Biochemist: The target is a DUF86 domain-containing protein from Cytophagales, possibly just one domain of it: MTPGEDLVHLQNIAQNILEIEGYLQEVDDYDNFTTDEADRAMIYDLLGQIGVAASLLSDDFKNQYEEIDFRVLESLRNAAYNEEMEIYHHPVWHIISKDLPYIREKIFDVKTKLEEQMDIEGGNTI

The starting design is a 68-residue minibinder: SEEEKEELEEQLEDVIVFFTYVLGRKEDELNALEEGSEEAIEASAIIEEIKSNLPKLIEKLEKMIAAA

The two are predicted to dock like this:
């Protein structure tokens, strides 16, 4: 898998994170998260898309950028199918309310590093 | 079926990874919190919930895998 394909997957992860953060600007209460089934289902679906995108990253890429725990991100790939299981709601809320800004920051840092690496290897000229 | 079994095994691995991660994060959070605070009480309750229910979820998935 080429670095360009990994960059696409990173962009998908970043975009889905931003969508979750945008949505949660209006939903910042765990009780609202658990009771609004439509909103909860959407959040689980976005997390599932993050997990799938993470699973599509190359092994070489994931080994190179160990500052992100991609295995944890991959573990979210089935989140949409687990939405009805109450045991998931507190753990999911922890991820989106506590960890997500730091995960986003790391994702953007790695994206920048990959873009710089591709520029050097490709002999980039503007 | 073999495909169904493979999907369930993937789910089991993901469940273990996901809940282990969150459990560790909540334990770290609890250790940094003032004893008796509302945040510490909440973190402790979530930790206990995960420790009580995760083994049951794992057992359920293992039975489904054996049946597939």
């Amino acid at each position: 898998m080429t670095p360009g394909e990994d960059l696409v997957h990173l962009q998908n992860i970043a975009q889905n994170i931003l969508e979750i953060e945008g949505y949660l600007q209006e939903v910042d209460d765990y009780d609202n998260f658990t009771t609004d089934e439509a909103d909860r289902a959407m959040i689980y679906d976005l997390l599932g898309q993050i997990g799938v995108a993470a699973s599509l990253l190359s092994d070489d890429f994931k080994n190179q950028y160990e500052e992100i725990d991609f295995r944890v991100l991959e573990s979210l790939r089935n989140a949409a199918y687990n939405e009805e299981m109450e045991i998931y709601h507190h753990p999911v809320w922890h991820i989106i309310s506590k960890d997500l800004p730091y995960i986003r920051e790391k994702i953007f840092d790695v994206k920048t590093k990959l873009e710089e690496q591709m520029d050097i290897e490709g002999g980039n000229t503007i | 079926s073999e495909e169904e079994k493979e999907e369930l095994e993937e789910q089991l691995e993901d469940v273990i990874v996901f809940f282990t991660y969150v459990l560790g994060r909540k334990e770290d959070e609890l250790n940094a919190l003032e004893e008796g605070s509302e945040e510490a009480i909440e973190a402790s309750a979530i930790i206990e919930e995960i420790k009580s229910n995760l083994p049951k979820l794992i057992e359920k998935l293992e039975k489904m895998i054996a049946a597939a």

Where do they meet?

Structural biologist: On a mostly helical surface of the target. Binder helix 1 lays V17, F18, F19, Y21 and V22 across a patch formed by target V72, L76, I87, Y88, P91 and I95. At one end, binder E10 and D14 face the target's R71 and R77; at the other, binder R25, K26 and E29 meet its H94, K98 and D99. Helix 2 adds contacts around target M85, I87, H90 and P91. All structures and outcomes here are computational predictions, not measurements.

Biochemist: What does F18L do in the binder?

Structural biologist: It ranks better. The phenylalanine lies against target L76, Y88, P91 and I95, and leucine keeps all but P91. A smaller, more flexible hydrophobic side chain probably settles into this pocket more easily than a rigid ring. This variant becomes the parent sequence.

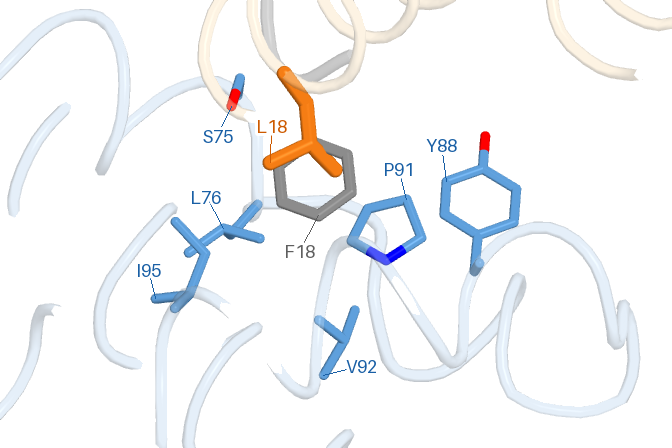
F18L near target L76, Y88, P91 and I95, with the old side chain gray, the new one orange and target residues blue. Here and below, any dashes link polar atoms that lie close in one sampled model; some don't hold up in repeat predictions, and the text doesn't count them.

Biochemist: And L57F, on helix 2?

Structural biologist: The ranking is about the same. Leucine touches target I87 and Y88, and phenylalanine reaches M85 as well. There seems to be room for a ring, but the extra contact brings no clear gain, so L57 stays.

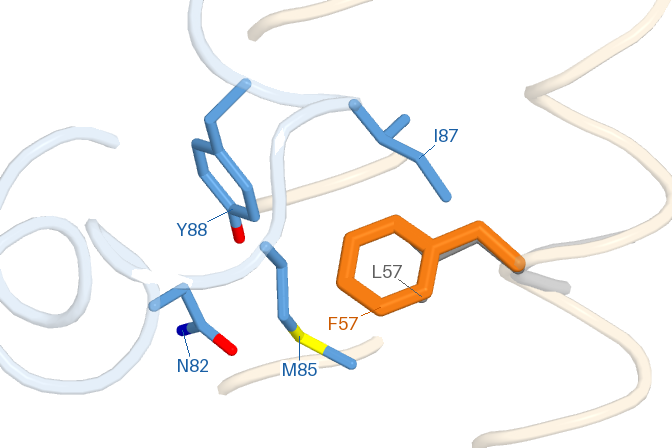
L57F beside target M85, I87 and Y88.

Biochemist: How does L18W fare?

Structural biologist: Far worse than the parent sequence. Tryptophan keeps the leucine's partners and adds target V72 and P91, but binder V22 and R25 lose touch with target H94. Its bulk may stop the rest of the helix from seating properly.

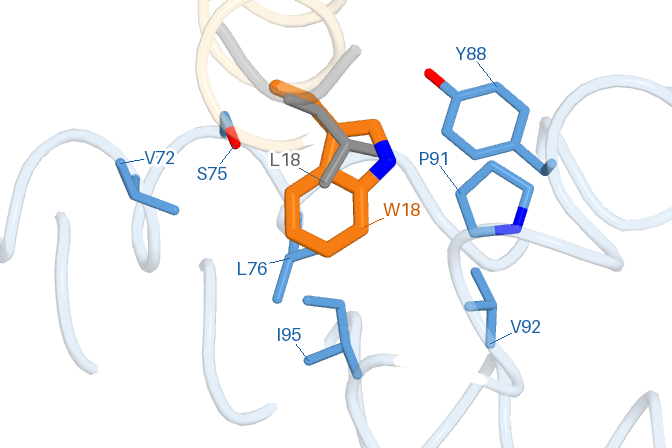
L18W among target V72, L76, Y88, P91 and I95.

Biochemist: What about its neighbor, with F19S?

Structural biologist: That ranks worse. Phenylalanine covers target I87, Y88 and P91, whereas serine only hydrogen-bonds to Y88. The bond apparently cannot make up for leaving that nonpolar surface uncovered.

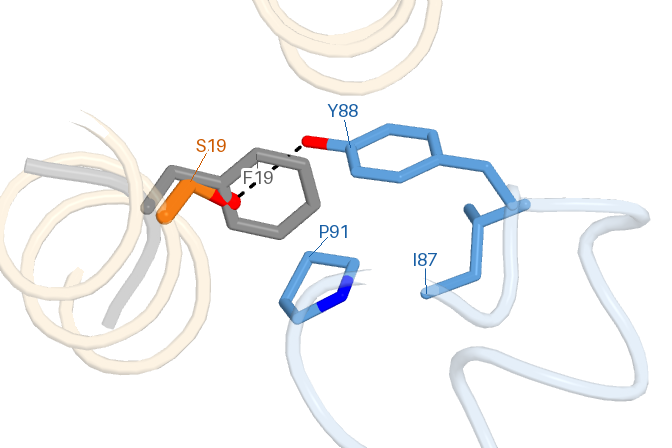
F19S with target I87, Y88 and P91.

Biochemist: What happens with D14E?

Structural biologist: It ranks worse, despite keeping the charge. Aspartate forms salt bridges with target R71 and R77 while resting against S75. Glutamate retains R77 and S75 and hydrogen-bonds to N78, but loses R71. The extra methylene probably carries the carboxylate beyond its best position.

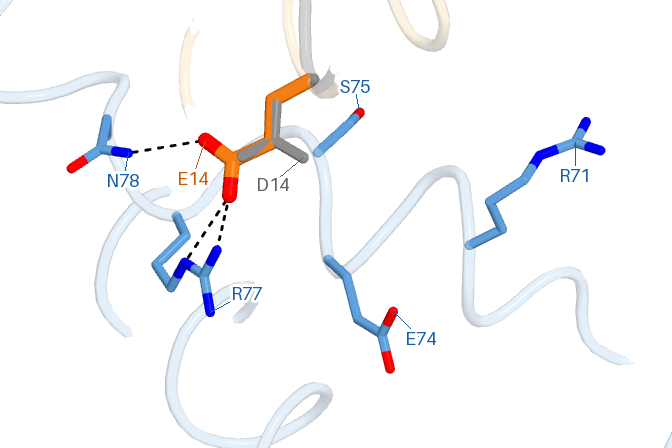
D14E near target R71, S75, R77 and N78.

Biochemist: And I46S, back on helix 2?

Structural biologist: This variant ranks worse. Isoleucine leans on target H90, and serine hydrogen-bonds to it instead. Binder I50 also loses target P91, and binder L57 loses Y88, suggesting that the larger nonpolar side chain helps hold helix 2 in place.

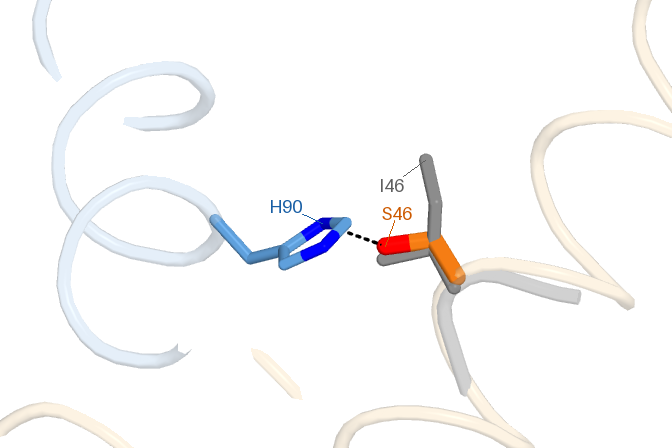
I46S next to target H90.

Biochemist: Where does Y21Q land?

Structural biologist: It ranks far worse. Tyrosine does double duty, setting its ring against target V72, I95 and D99 while hydrogen-bonding to D99. Glutamine keeps V72 and finds a hydrogen bond to D69, but gives up I95 and D99. The binder's D14 also loses its bridge to target R71. The tyrosine looks like an anchor for this helix.

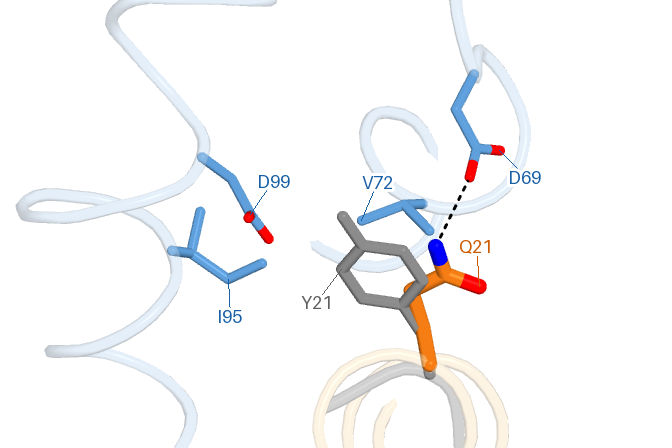
Y21Q with target D69, V72, I95 and D99.

Biochemist: What comes of V22L?

Structural biologist: No real change in rank. Valine touches target P91, H94 and I95; leucine trades I95 for H90. Binder L18 and Y21 also lose I95, though L18 gains P91. The gains and losses may roughly cancel, and the parent sequence keeps valine.

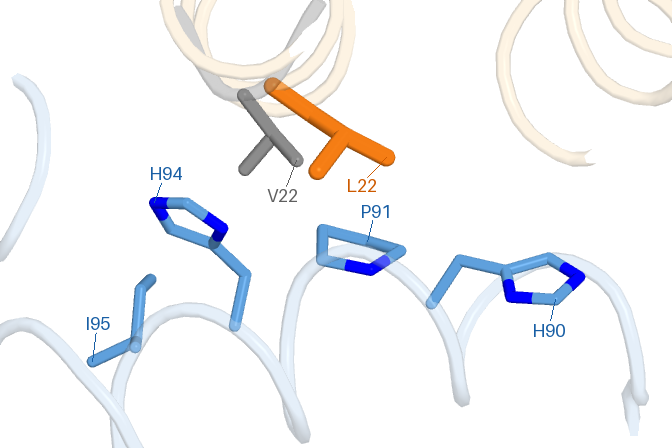
V22L among target H90, P91, H94 and I95.

Biochemist: K26 sits near the target's K98. What does K26T do?

Structural biologist: It ranks worse. The mutation removes that pairing of like charges, but lysine also lies along target H94, which the short threonine hardly reaches. Contact with the histidine may be worth more than the repulsion costs.

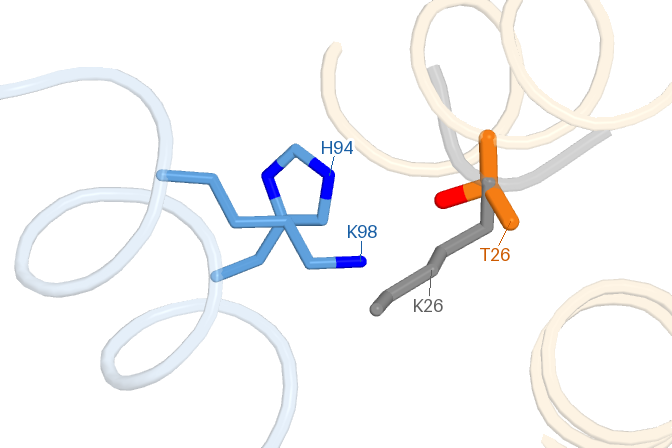
K26T near target H94 and K98.

Biochemist: How about L18Y?

Structural biologist: The variant ranks far worse. Tyrosine keeps target L76, Y88 and I95, adds P91 and even hydrogen-bonds to its backbone. Yet binder Y21 loses I95, and V22 and R25 lose H94. As with tryptophan, a large ring seems to gain contacts at its neighbors' expense.

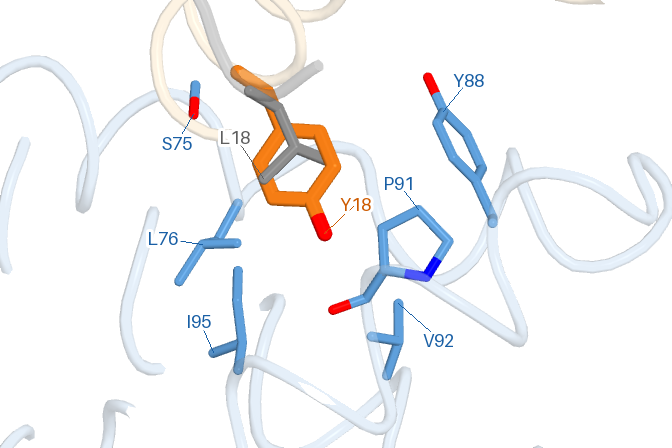
L18Y among target L76, Y88, P91 and I95.

Biochemist: What is the effect of E13A?

Structural biologist: A worse ranking. Both glutamate and alanine only graze target R71, so the direct contacts don't explain it. Longer-range attraction between the acid and the nearby arginine could contribute, but that is a guess.

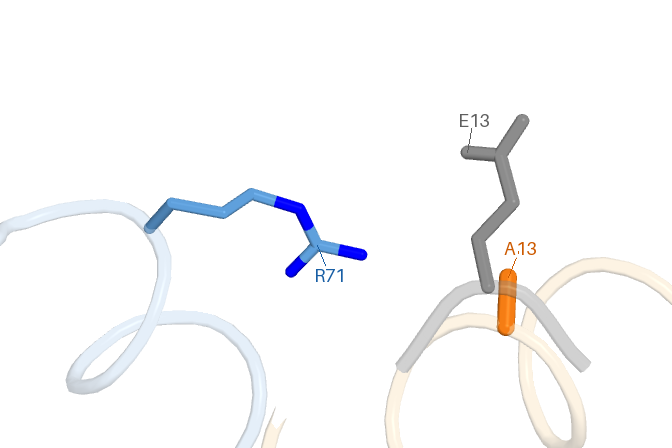
E13A beside target R71.

Biochemist: And E13Y at the same spot?

Structural biologist: That one ranks far worse. Tyrosine, too, scarcely meets target R71. Elsewhere the interface shifts: binder Q11 and V15 pick up target Y81, while L18 and L57 lose Y88 and N53 loses I87. Both replacements remove the negative charge, but why this one costs so much is unclear.

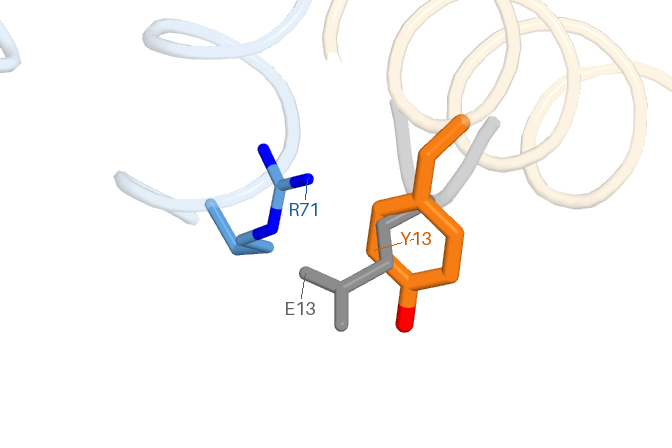
E13Y beside target R71.

Biochemist: How does L57Y compare?

Structural biologist: It ranks level with the parent sequence. Like phenylalanine, tyrosine adds target M85 to the leucine's I87 and Y88, and its hydroxyl makes no new hydrogen bond. Leucine seems to do enough already, and it stays.

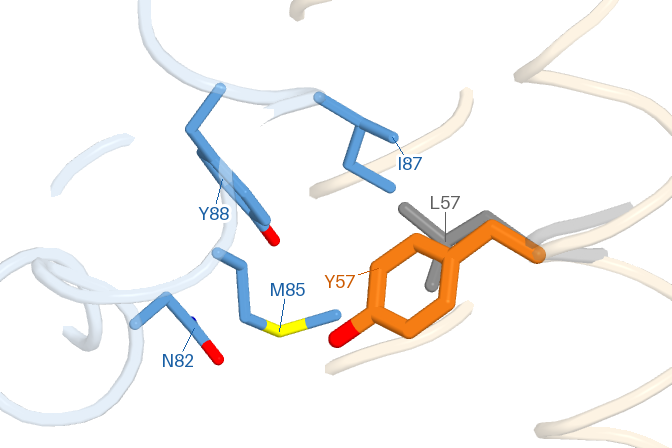
L57Y with target M85, I87 and Y88.

Biochemist: What about V22I?

Structural biologist: It ranks far worse, for just an added methyl group. Isoleucine keeps target P91 and I95 but loses H94, while binder L18 loses Y88 and I95, and Y21 loses I95. Leucine here also disturbed the neighbors' hold on I95, so that alone cannot be the reason. Perhaps isoleucine, branched close to the backbone, has less freedom to turn its extra bulk aside.

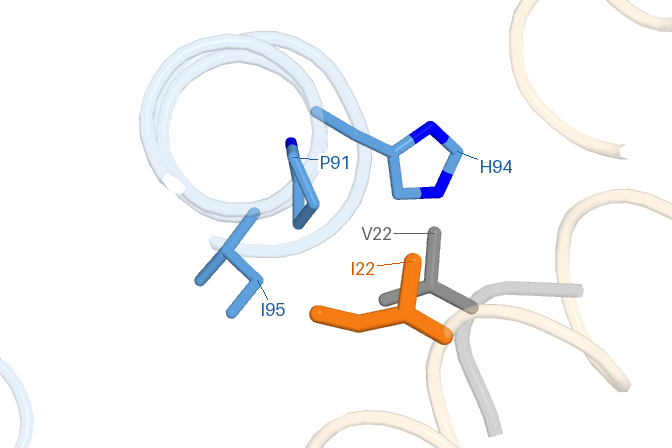
V22I near target P91, H94 and I95.

Biochemist: What does D14W give?

Structural biologist: A far worse ranking. Tryptophan spreads over target R71, E74, S75 and N78, but the aspartate's salt bridges are gone, and binder L18 comes away from target L76 and I95. A bulky ring at this polar site probably disrupts the adjoining hydrophobic fit as well.

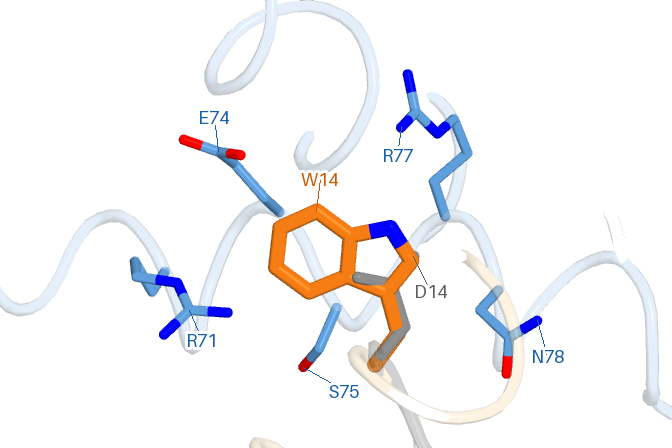
D14W against target R71, E74, S75, R77 and N78.

Biochemist: And D14N?

Structural biologist: It ranks about the same. Asparagine also gives up the salt bridges, but it stays against target S75 and hydrogen-bonds to R71 and N78. Taken with glutamate and tryptophan, this suggests that a short polar side chain matters more here than the charge itself. The parent sequence retains D14.

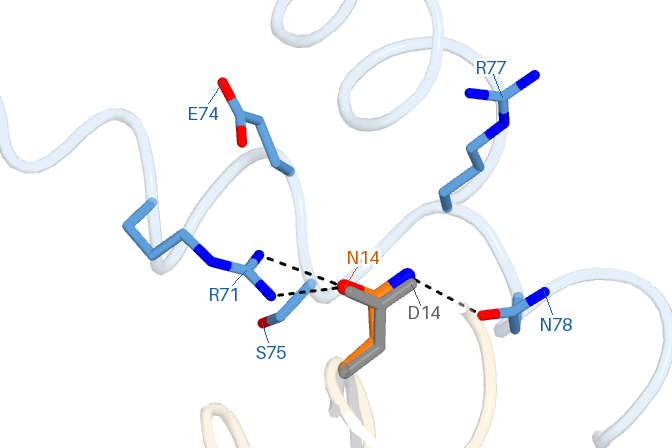
D14N near target R71, S75, R77 and N78.

Biochemist: How does L57N turn out?

Structural biologist: Worse than the parent sequence. Asparagine still touches target I87 but no longer Y88. Leucine, phenylalanine and tyrosine all reach both, so this position seems to need enough nonpolar surface to span them.

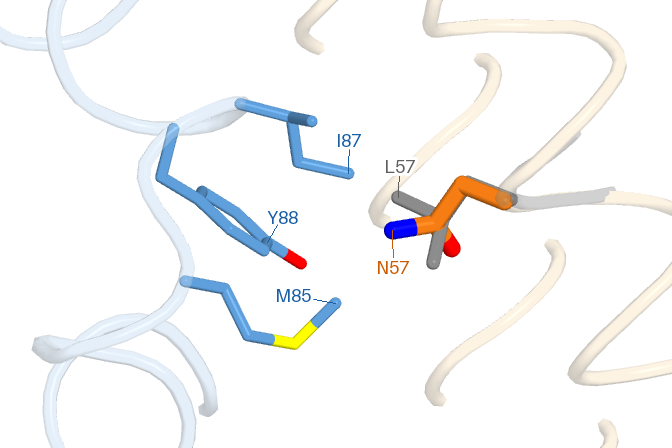
L57N beside target M85, I87 and Y88.

Biochemist: What happens with R25Q?

Structural biologist: It ranks better. Arginine rests on target H94 and forms a salt bridge with D99; glutamine keeps the H94 contact without the bridge, and binder L18 gains target P91. The contacts don't fully explain the improvement, though an exposed salt bridge is often worth little, and a neutral residue may sit more comfortably near target K98. The mutation joins F18L in the parent sequence.

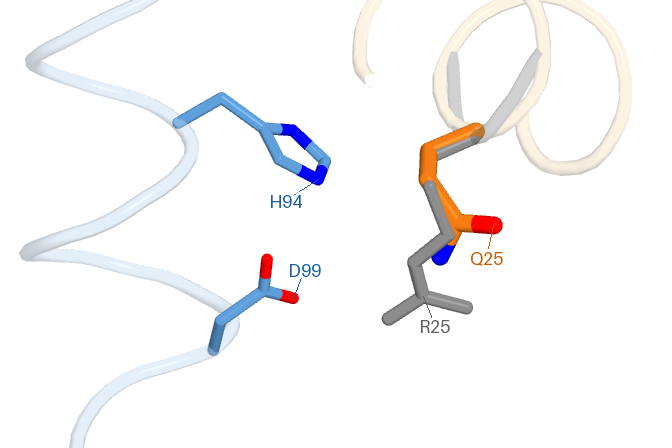
R25Q with target H94 and D99.

Biochemist: And F19H on that background?

Structural biologist: This ranks worse. Phenylalanine here lies against target Y88 and P91. Histidine keeps P91 and hydrogen-bonds to Y88, while binder L18 loses Y88, and N53 and L57 lose I87. As with serine, a polar bond seems a poor exchange for a nonpolar ring.

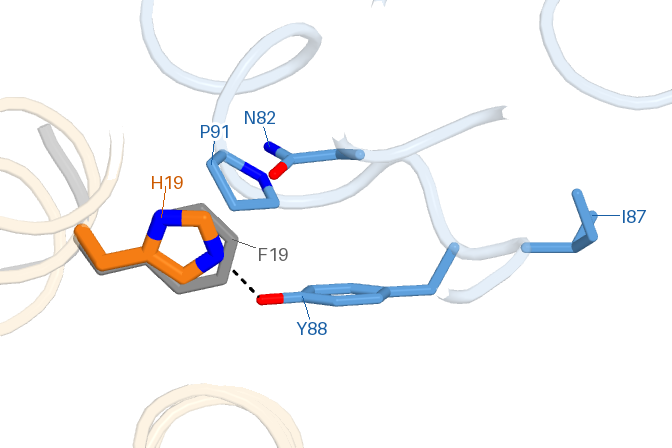
F19H near target I87, Y88 and P91.

Biochemist: Which design comes out best overall?

Structural biologist: The one carrying F18L+R25Q. It ranks far better than the start, and its interface is predicted with confidence: SEEEKEELEEQLEDVIVLFTYVLGQKEDELNALEEGSEEAIEASAIIEEIKSNLPKLIEKLEKMIAAA

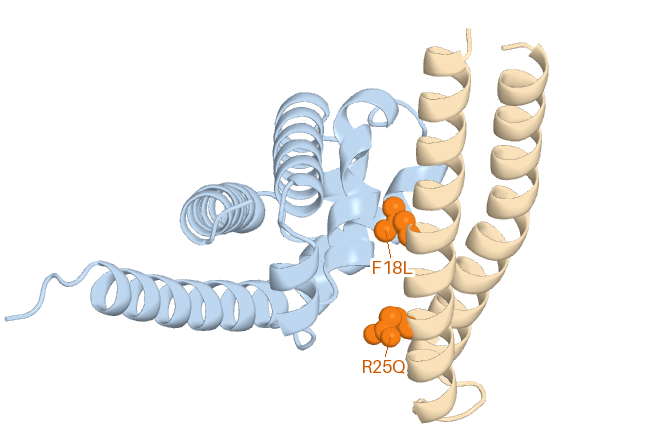
The final complex, with the target pale blue, the binder pale orange and the side chains that differ from the start as orange spheres.

Biochemist: So what does this target want from a binder?

Structural biologist: The predictions favor a closely fitted hydrophobic core on helix 1. That means leucine at binder position 18 against target L76, Y88, P91 and I95, phenylalanine at 19 over Y88 and P91, and tyrosine at 21 spanning V72, I95 and D99. Position 22 takes valine or leucine. On helix 2, they favor isoleucine at 46 against target H90, and leucine or an aromatic ring at 57 across I87 and Y88.

At the target's arginine end, they favor a short polar residue at binder position 14, aspartate or asparagine, with glutamate kept at 13. By target H94, glutamine is preferred to arginine at 25, and lysine to threonine at 26.

The modelled pitfalls are large rings at 13, 14 or 18, a longer acid at 14, isoleucine at 22, and smaller polar replacements at 19, 21, 46 or 57. Several of those make new contacts or hydrogen bonds and still rank worse, so the predictions favor side chains that fit their own site and leave their neighbors seated.